# Mutations at the interface between a minibinder and a HEAT repeat protein

The target was a HEAT repeat protein from *Fluviicoccus keumensis*.

Target sequence: MKGMIVMSMGPFHDGWTTDDVEAVIARREPHELLYVPIVASLNAADCPPGWAEGICVRLAAHADPQVRGNALMGFGHIARTCGALDMAVVGPLLAAGRMDPDPHVKAQADEACGDIRVFMGVEL

Starting minibinder sequence: GERKEFNKILKEALSLMFKNKVPSPKQFKVLRMLNQMFKKGYSLDEIKEEFKKWLEEYKKENQ

In silico complex, binder last:
């Protein structure tokens, strides 16, 4: 069942669904994609289990540092709201992000690691 | 619970900050500040008050 999400940001307007996220990803515009992990992760609890994590995983190695940094930030939001992540997949992505040359990506990876430590009890 | 209510505060803050703008480092710093306050055990009322102060300053800068 697709729930309508009340949140507006970038190309997303109140009432968007997971299908709208796939449509934005398919357009491949970095100036739109940077919003995808934000809206997905902050609404993870209202979406199917694992969906928001999967979205962030797909974008975590994107060439645009705003896109990949926001994807890493998304893991922190999911940890806080859902209390679970597949750390075998997410852990290496966060490790790479903490070593990223881009300061935005580094900051977001560090914050997400802190969130995971606090909300899931997992050390990275 | 508290995590869910904090999440609502973040969603409102981000929606306001990024509705018509590409995110900037300053705006992500505000998000991190609110998140750090929550992790350090600040109450939701304290977090809302701090965001309200930021919002008042943001409005002055955009006059």
């Amino acid at each position: 069942m697709k729930g309508m999400i009340v949140m507006s940001m970038g190309p997303f307007h109140d009432g968007w669904t997971t299908d709208d996220v796939e449509a934005v990803i398919a357009r491949r515009e970095p100036h739109e994609l940077l919003y995808v992990p934000i809206v997905a992760s902050l609404n993870a609890a209202d979406c199917p289990p694992g969906w928001a994590e999967g979205i962030c995983v797909r974008l975590a190695a994107h060439a645009d540092p705003q896109v990949r940094g926001n994807a890493l930030m998304g893991f922190g939001h999911i940890a806080r709201t859902c209390g679970a992540l597949d750390m075998a997949v997410v852990g290496p992505l966060l490790a790479a992000g903490r070593m990223d040359p881009d300061p935005h990506v580094k900051a977001q990876a560090d914050e997400a690691c802190g969130d995971i430590r606090v909300f899931m009890g997992v050390e990275l | 619970g508290e995590r869910k209510e904090f999440n609502k505060i973040l969603k409102e803050a981000l929606s306001l900050m990024f509705k018509n703008k590409v995110p900037s480092p300053k705006q992500f710093k505000v998000l991190r500040m609110l998140n750090q306050m929550f992790k350090k055990g600040y109450s939701l009322d304290e977090i809302k008050e701090e965001f309200k102060k930021w919002l008042e300053e943001y409005k002055k800068e955009n006059q």

All structures and outcomes described here were computed from predictions of the binding interface, and none was measured.

## The end of helix 2

The first variant carried K39Y, in the binder's second helix, and was predicted to bind far less avidly than the starting design. The original lysine formed salt bridges with target E111 and D115 and lay against target V118 and F119. With tyrosine, the binder could not be placed reliably on the target. Lysine probably suited this site because it offered a positive tip to the acids and a flexible hydrocarbon stem to their nonpolar neighbours, which a rigid, neutral ring cannot reproduce.

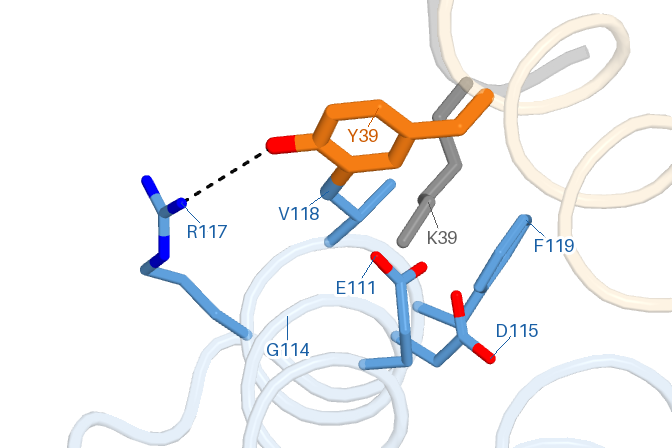
Binder mutation K39Y, with the old side chain in gray, the new one in orange, and target residues including E111, D115, V118 and F119 in blue. Each close-up shows one of several predicted models, with close polar atoms joined by dashes; the description keeps to bonds found in a majority of the models.

With L10W and K39Y included together, the binder was expected to fall far short of the starting design. Binder L10, in helix 1, had only grazed target L42, H77 and R80, and the double mutant gave no dependable model of the complex. Tryptophan thus failed to rescue K39Y, although its own effect remained unknown.

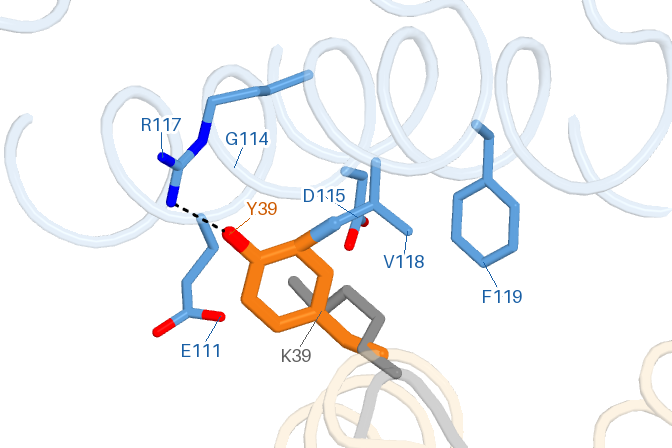
The K39Y mutation of the double mutant, near target E111, D115, V118 and F119.

## The start of helix 1 and the middle of helix 2

R3E, near the start of helix 1, was a predicted improvement on the starting design, and this variant became the best design so far. Glutamate rested against target R80 and F119, as arginine had. Elsewhere, binder L14 lost its packing with target L42, and binder S15 and K21 lost hydrogen bonds to target S8 and Y35, respectively. Relief of repulsion from target R80 was conceivable, but the contacts did not explain the gain or establish a charge preference.

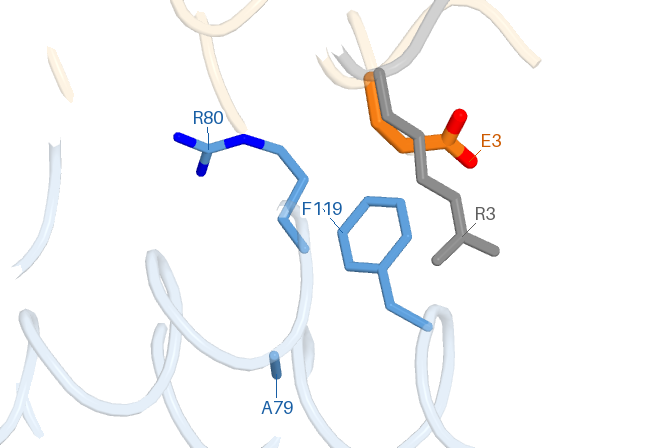
Binder mutation R3E beside target A79, R80 and F119.

The binder was next modified through K11E in helix 1 and N35Y in helix 2, and its predicted affinity fell steeply. Binder K11 had touched target M7 and L42 and hydrogen-bonded to target N43, while binder N35 had hydrogen-bonded to target E111 and D115. No trustworthy bound arrangement emerged. The charge reversal, the bulky ring or both could have been responsible, and neither mutation was kept.

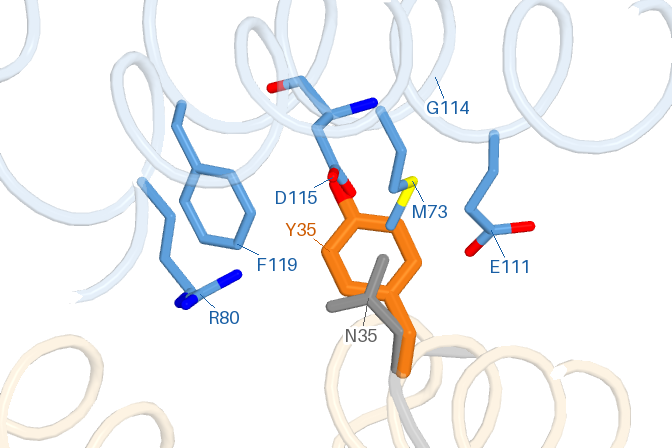
Binder mutation N35Y, laid onto the earlier design's pose, with target M73, R80, E111 and D115.

The F28W variant was set against the best design so far, and its modelled binding was found to be inferior. Binder F28, in helix 2, sat against target I38, N70 and H104. Tryptophan preserved those contacts and added a hydrogen bond to target Q66, while binder N35 gained packing with target E111. These additions did not account for the decline, though the larger ring may have fitted less comfortably. Phenylalanine was retained.

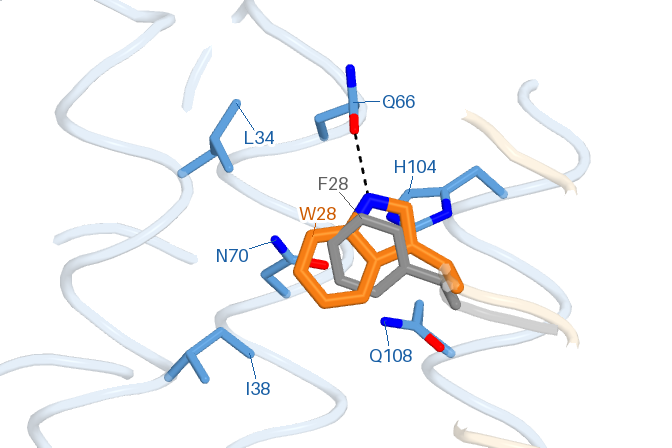
Binder mutation F28W among target I38, Q66, N70 and H104.

When E3K and F6M were introduced into helix 1, predicted binding improved, and both were carried forward. Lysine lay against target R80 and F119 like its predecessors, whereas methionine only brushed target R80, against which phenylalanine had packed. Binder N7 exchanged packing with target T81 for packing with L42, and binder S15 met target M7 and regained its hydrogen bond to the backbone of target S8. Helix 1 may have settled differently, but neither mutation could be credited alone. The return of a positive charge at position 3 argued against a simple electrostatic reading of R3E.

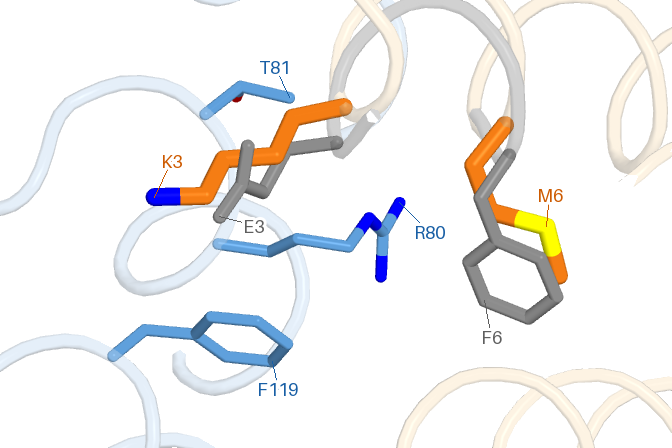
Binder mutations E3K and F6M beside target R80, T81 and F119.

The single N35Y mutant was predicted to bind much less avidly than the best design so far. In that design, the asparagine hydrogen-bonded to target R80, E111 and D115; with tyrosine, the binder's position became uncertain. A compact amide, able both to donate and to accept hydrogen bonds, apparently fitted this charged cluster where a large ring did not. N35Y was discarded, and it could by itself have explained the earlier result with K11E.

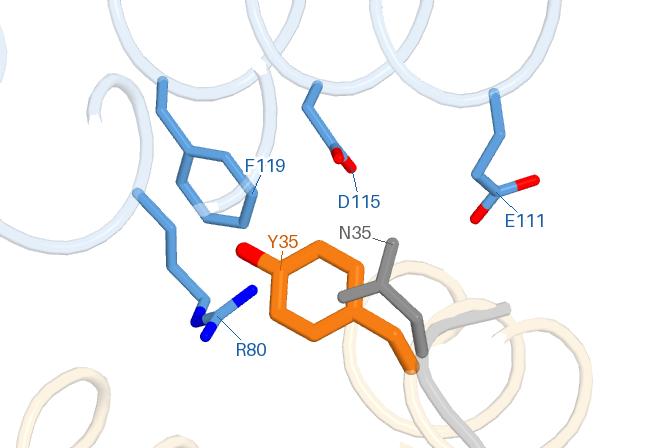
Binder mutation N35Y, superimposed on the earlier design's pose, with target R80, E111, D115 and F119.

## Helix 1 and the target's N-terminal loop

As long as F18S and Q36Y were included, the binder was expected to underperform the best design so far by a wide margin. Binder F18, late in helix 1, had nestled against target S8, G10 and Y35, and binder Q36, in helix 2, had touched and hydrogen-bonded to target E111. The variant yielded no convincing complex. Serine removed a broad aromatic surface while tyrosine put a ring beside an acid, and their effects could not be separated.

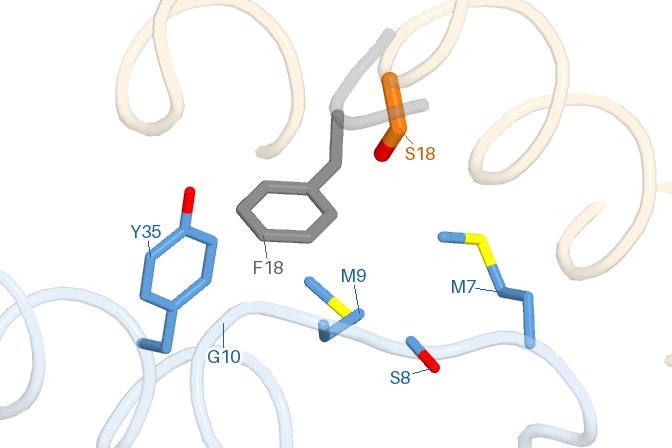
Binder mutation F18S near target S8, M9, G10 and Y35.

K4E and K19E, at opposite ends of helix 1, together brought no appreciable change in predicted binding and were not adopted. Binder K4 had made only glancing contact with target D46 and T81, and its replacement found no steady partner. Binder K19 had skimmed target S8, and glutamate there skimmed target V6, M7 and S8. Such loose engagement probably explained why both charge reversals were tolerated.

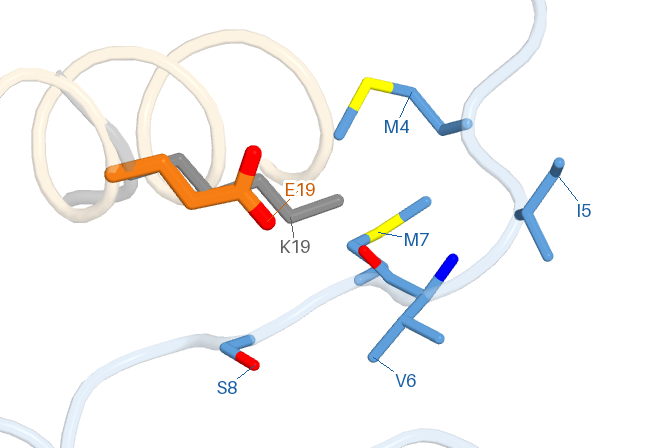
Binder mutation K19E alongside target V6, M7 and S8.

Helix 1 was then altered through N7S and F18Y, and computed affinity rose, making this variant the best design so far. Serine kept the asparagine's packing with target L42 and its hydrogen bond to target R80, but not its bond to the L42 backbone. Tyrosine kept the ring contacts with target S8, G10 and Y35 and added a hydrogen bond to the G10 backbone.

Elsewhere, the backbone of binder K3 bonded to target R80, and binder K4 and K11 gained packing with target A45 and N43, respectively. Binder L31 lost its packing with target M73, and binder N35 its bond to target R80. This comparison alone could not apportion the gain between the mutations.

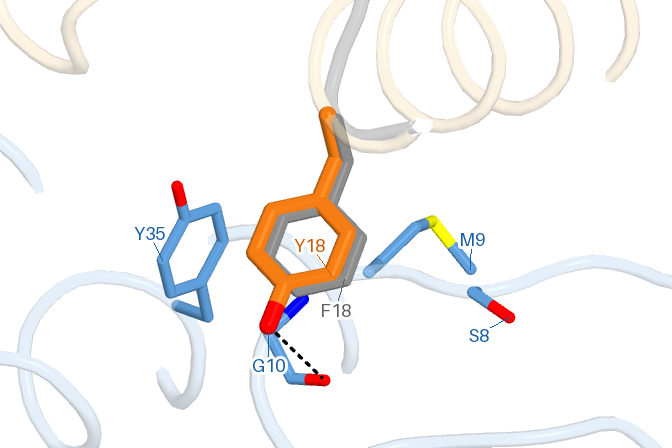
Binder mutation F18Y with target S8, M9, G10 and Y35.

A variant carrying L14A and S15N was compared with the best design so far, and its predicted binding proved far inferior. Binder L14, in helix 1, had lain against target M9 and Y35, but alanine reached only M9. Asparagine preserved the serine's hydrogen bond to the backbone of target S8 while losing its contact with target M7. Further along the helix, binder K3 lost its bond to target R80 and binder K4 parted from target A45 and D46. New contacts, including a salt bridge from binder K11 to target D46, did not compensate. Poorer packing was a plausible cause, although neither mutation was tested alone.

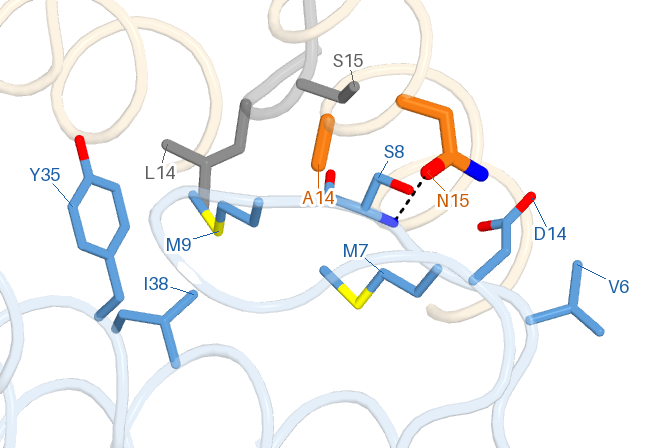
Binder mutations L14A and S15N facing target M7, S8, M9 and Y35.

## The flanks of the helix 2 contact

When S24P was introduced into the best design so far, modelled binding held steady. Serine, at the start of helix 2, leaned on target L34, whereas proline made only faint contact with target L34, Y35 and Q66. Proline is often accommodated in the first turn of a helix, where its missing amide hydrogen costs little, which may have been the case here. The mutation was not carried forward.

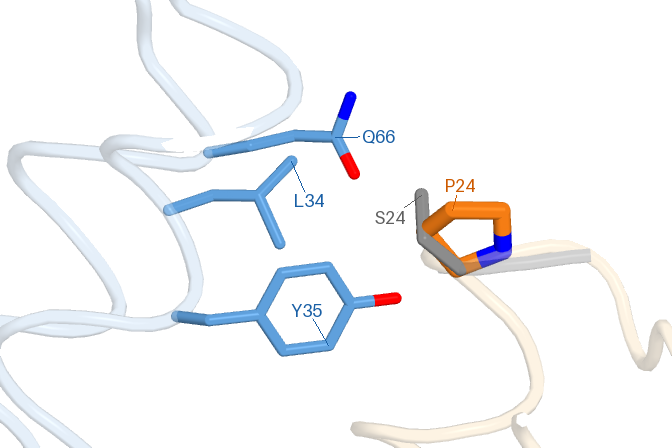
Binder mutation S24P near target L34, Y35 and Q66.

The Q36K mutant was predicted to bind much as the best design so far did, and glutamine stayed. Both side chains lay against target E111, with lysine replacing the hydrogen bond by a salt bridge. Either polar partner seemed adequate for this acid, perhaps because water offsets much of the benefit of an ion pair at a protein surface.

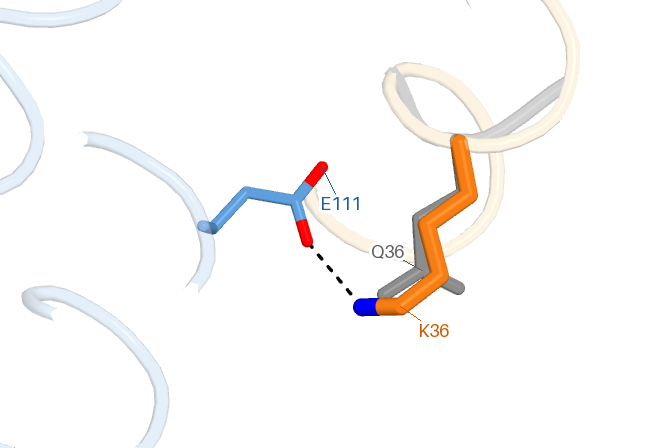
Binder mutation Q36K next to target E111.

## Helix 1 against target L42, N43 and the loop

With K11R included, the binder was expected to perform far below the best design so far. Lysine had contacted target M9, L42 and N43 and hydrogen-bonded to N43. Arginine retained that bond but packed only with L42. Binder S7, L14 and S15 also lost their packing with target L42, Y35 and M7, respectively. Since the charge was unchanged, the broad guanidinium group may have disturbed the seating of helix 1.

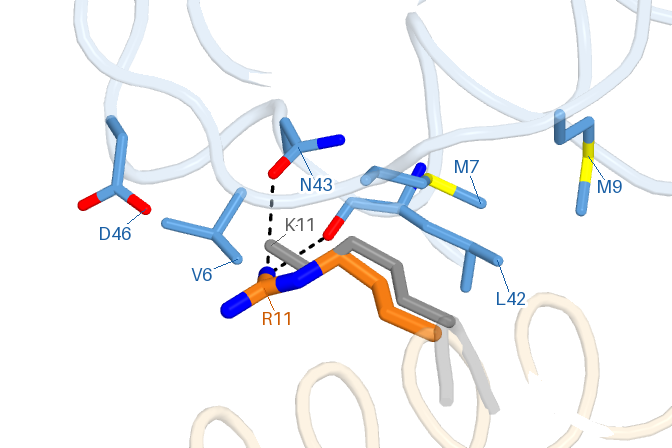
Binder mutation K11R among target M7, M9, L42 and N43.

Y18W registered as essentially no change in computed binding and was not kept. Tryptophan covered target S8, G10 and Y35 as tyrosine had, without the hydrogen bond to the G10 backbone. Binder K4 lost its salt bridge with target D46, and binder Q27 its packing with target Y35. The site around position 18 appeared to have room for a larger aromatic ring.

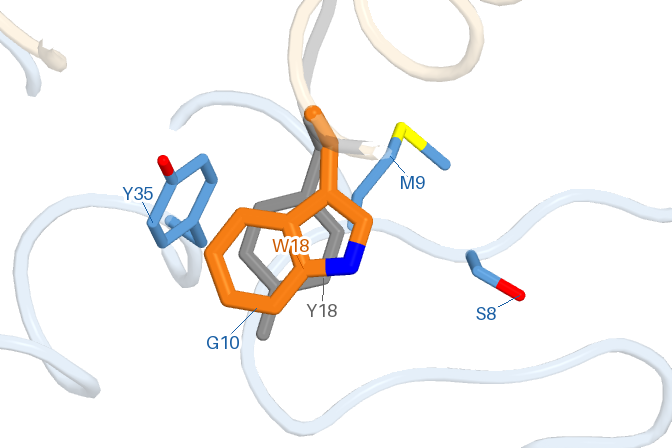
Binder mutation Y18W against target S8, M9, G10 and Y35.

Through Y18F the binder regained its original residue at this position, and its predicted affinity held steady, so tyrosine remained in the best design so far. Phenylalanine maintained the packing with target S8, G10 and Y35 and gave up the backbone hydrogen bond. Because this variant retained N7S without F18Y, it suggested that serine had supplied most of their joint gain and that the tyrosine hydroxyl added little.

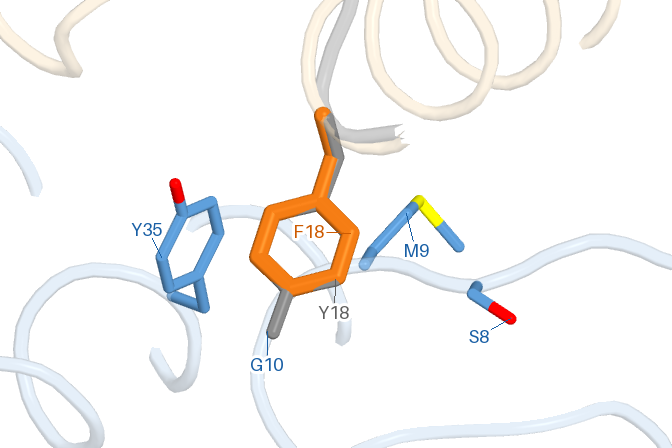
Binder mutation Y18F beside target S8, M9, G10 and Y35.

The K11L variant was set against the best design so far, and its predicted binding was practically indistinguishable, leaving lysine in place. Leucine touched only target L42, while binder Y18 gained contact with target M9 and lost its bond to target G10. Neither a positive charge nor the hydrogen bond to target N43 therefore seemed essential at position 11. Leucine and arginine had both lost packing with target M9 and N43, so the arginine penalty more likely reflected its disturbance of neighbouring contacts.

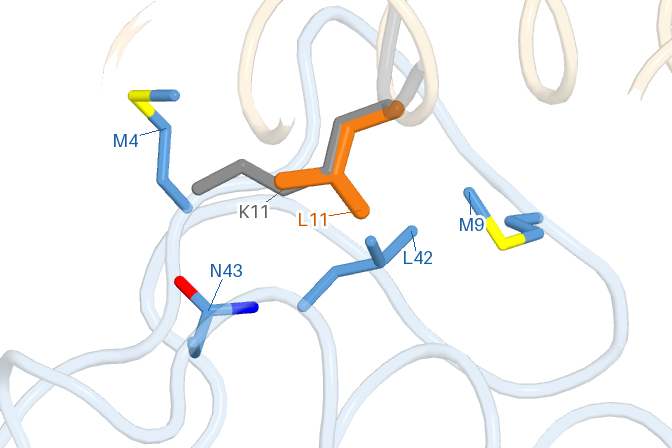
Binder mutation K11L near target M4, M9, L42 and N43.

## The interface as a whole

The best design overall was the one reached with N7S and F18Y. It differed from the starting design by R3K, F6M, N7S and F18Y, all in helix 1, and was predicted to bind far better, with a confidently modelled interface.

Final minibinder sequence: GEKKEMSKILKEALSLMYKNKVPSPKQFKVLRMLNQMFKKGYSLDEIKEEFKKWLEEYKKENQ

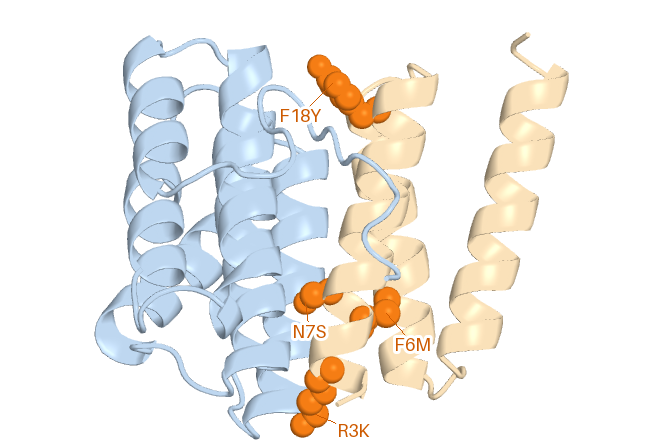
The whole final complex, with the target in pale blue, the binder in pale orange and the side chains that differ from the start as orange spheres.

On helix 2, the predictions favored polar partners for target E111 and D115: a compact asparagine at binder position 35, lysine at 39, and either glutamine or lysine at 36. Tyrosine at 35 or 39 was the clearest substitution to avoid. At binder position 28, facing target L34, Y35, I38 and N70, phenylalanine was preferred to tryptophan. Binder R32 and F38 also contacted the target but were never varied.

On helix 1, the predictions favored a small polar serine at position 7, beside target L42 and R80, and the combination of binder K3 and M6 near target R80. Position 18 accepted phenylalanine, tyrosine or tryptophan against the target's N-terminal loop and Y35, whereas serine there fared badly in combination with Q36Y. Position 11 accepted lysine or leucine against target L42, but not arginine, and binder L14 and S15 were better retained than replaced together by alanine and asparagine. Overall, the predictions favored preserving the packing along helix 1 and the polar network of helix 2, and an added hydrogen bond or salt bridge was no assurance of stronger modelled binding.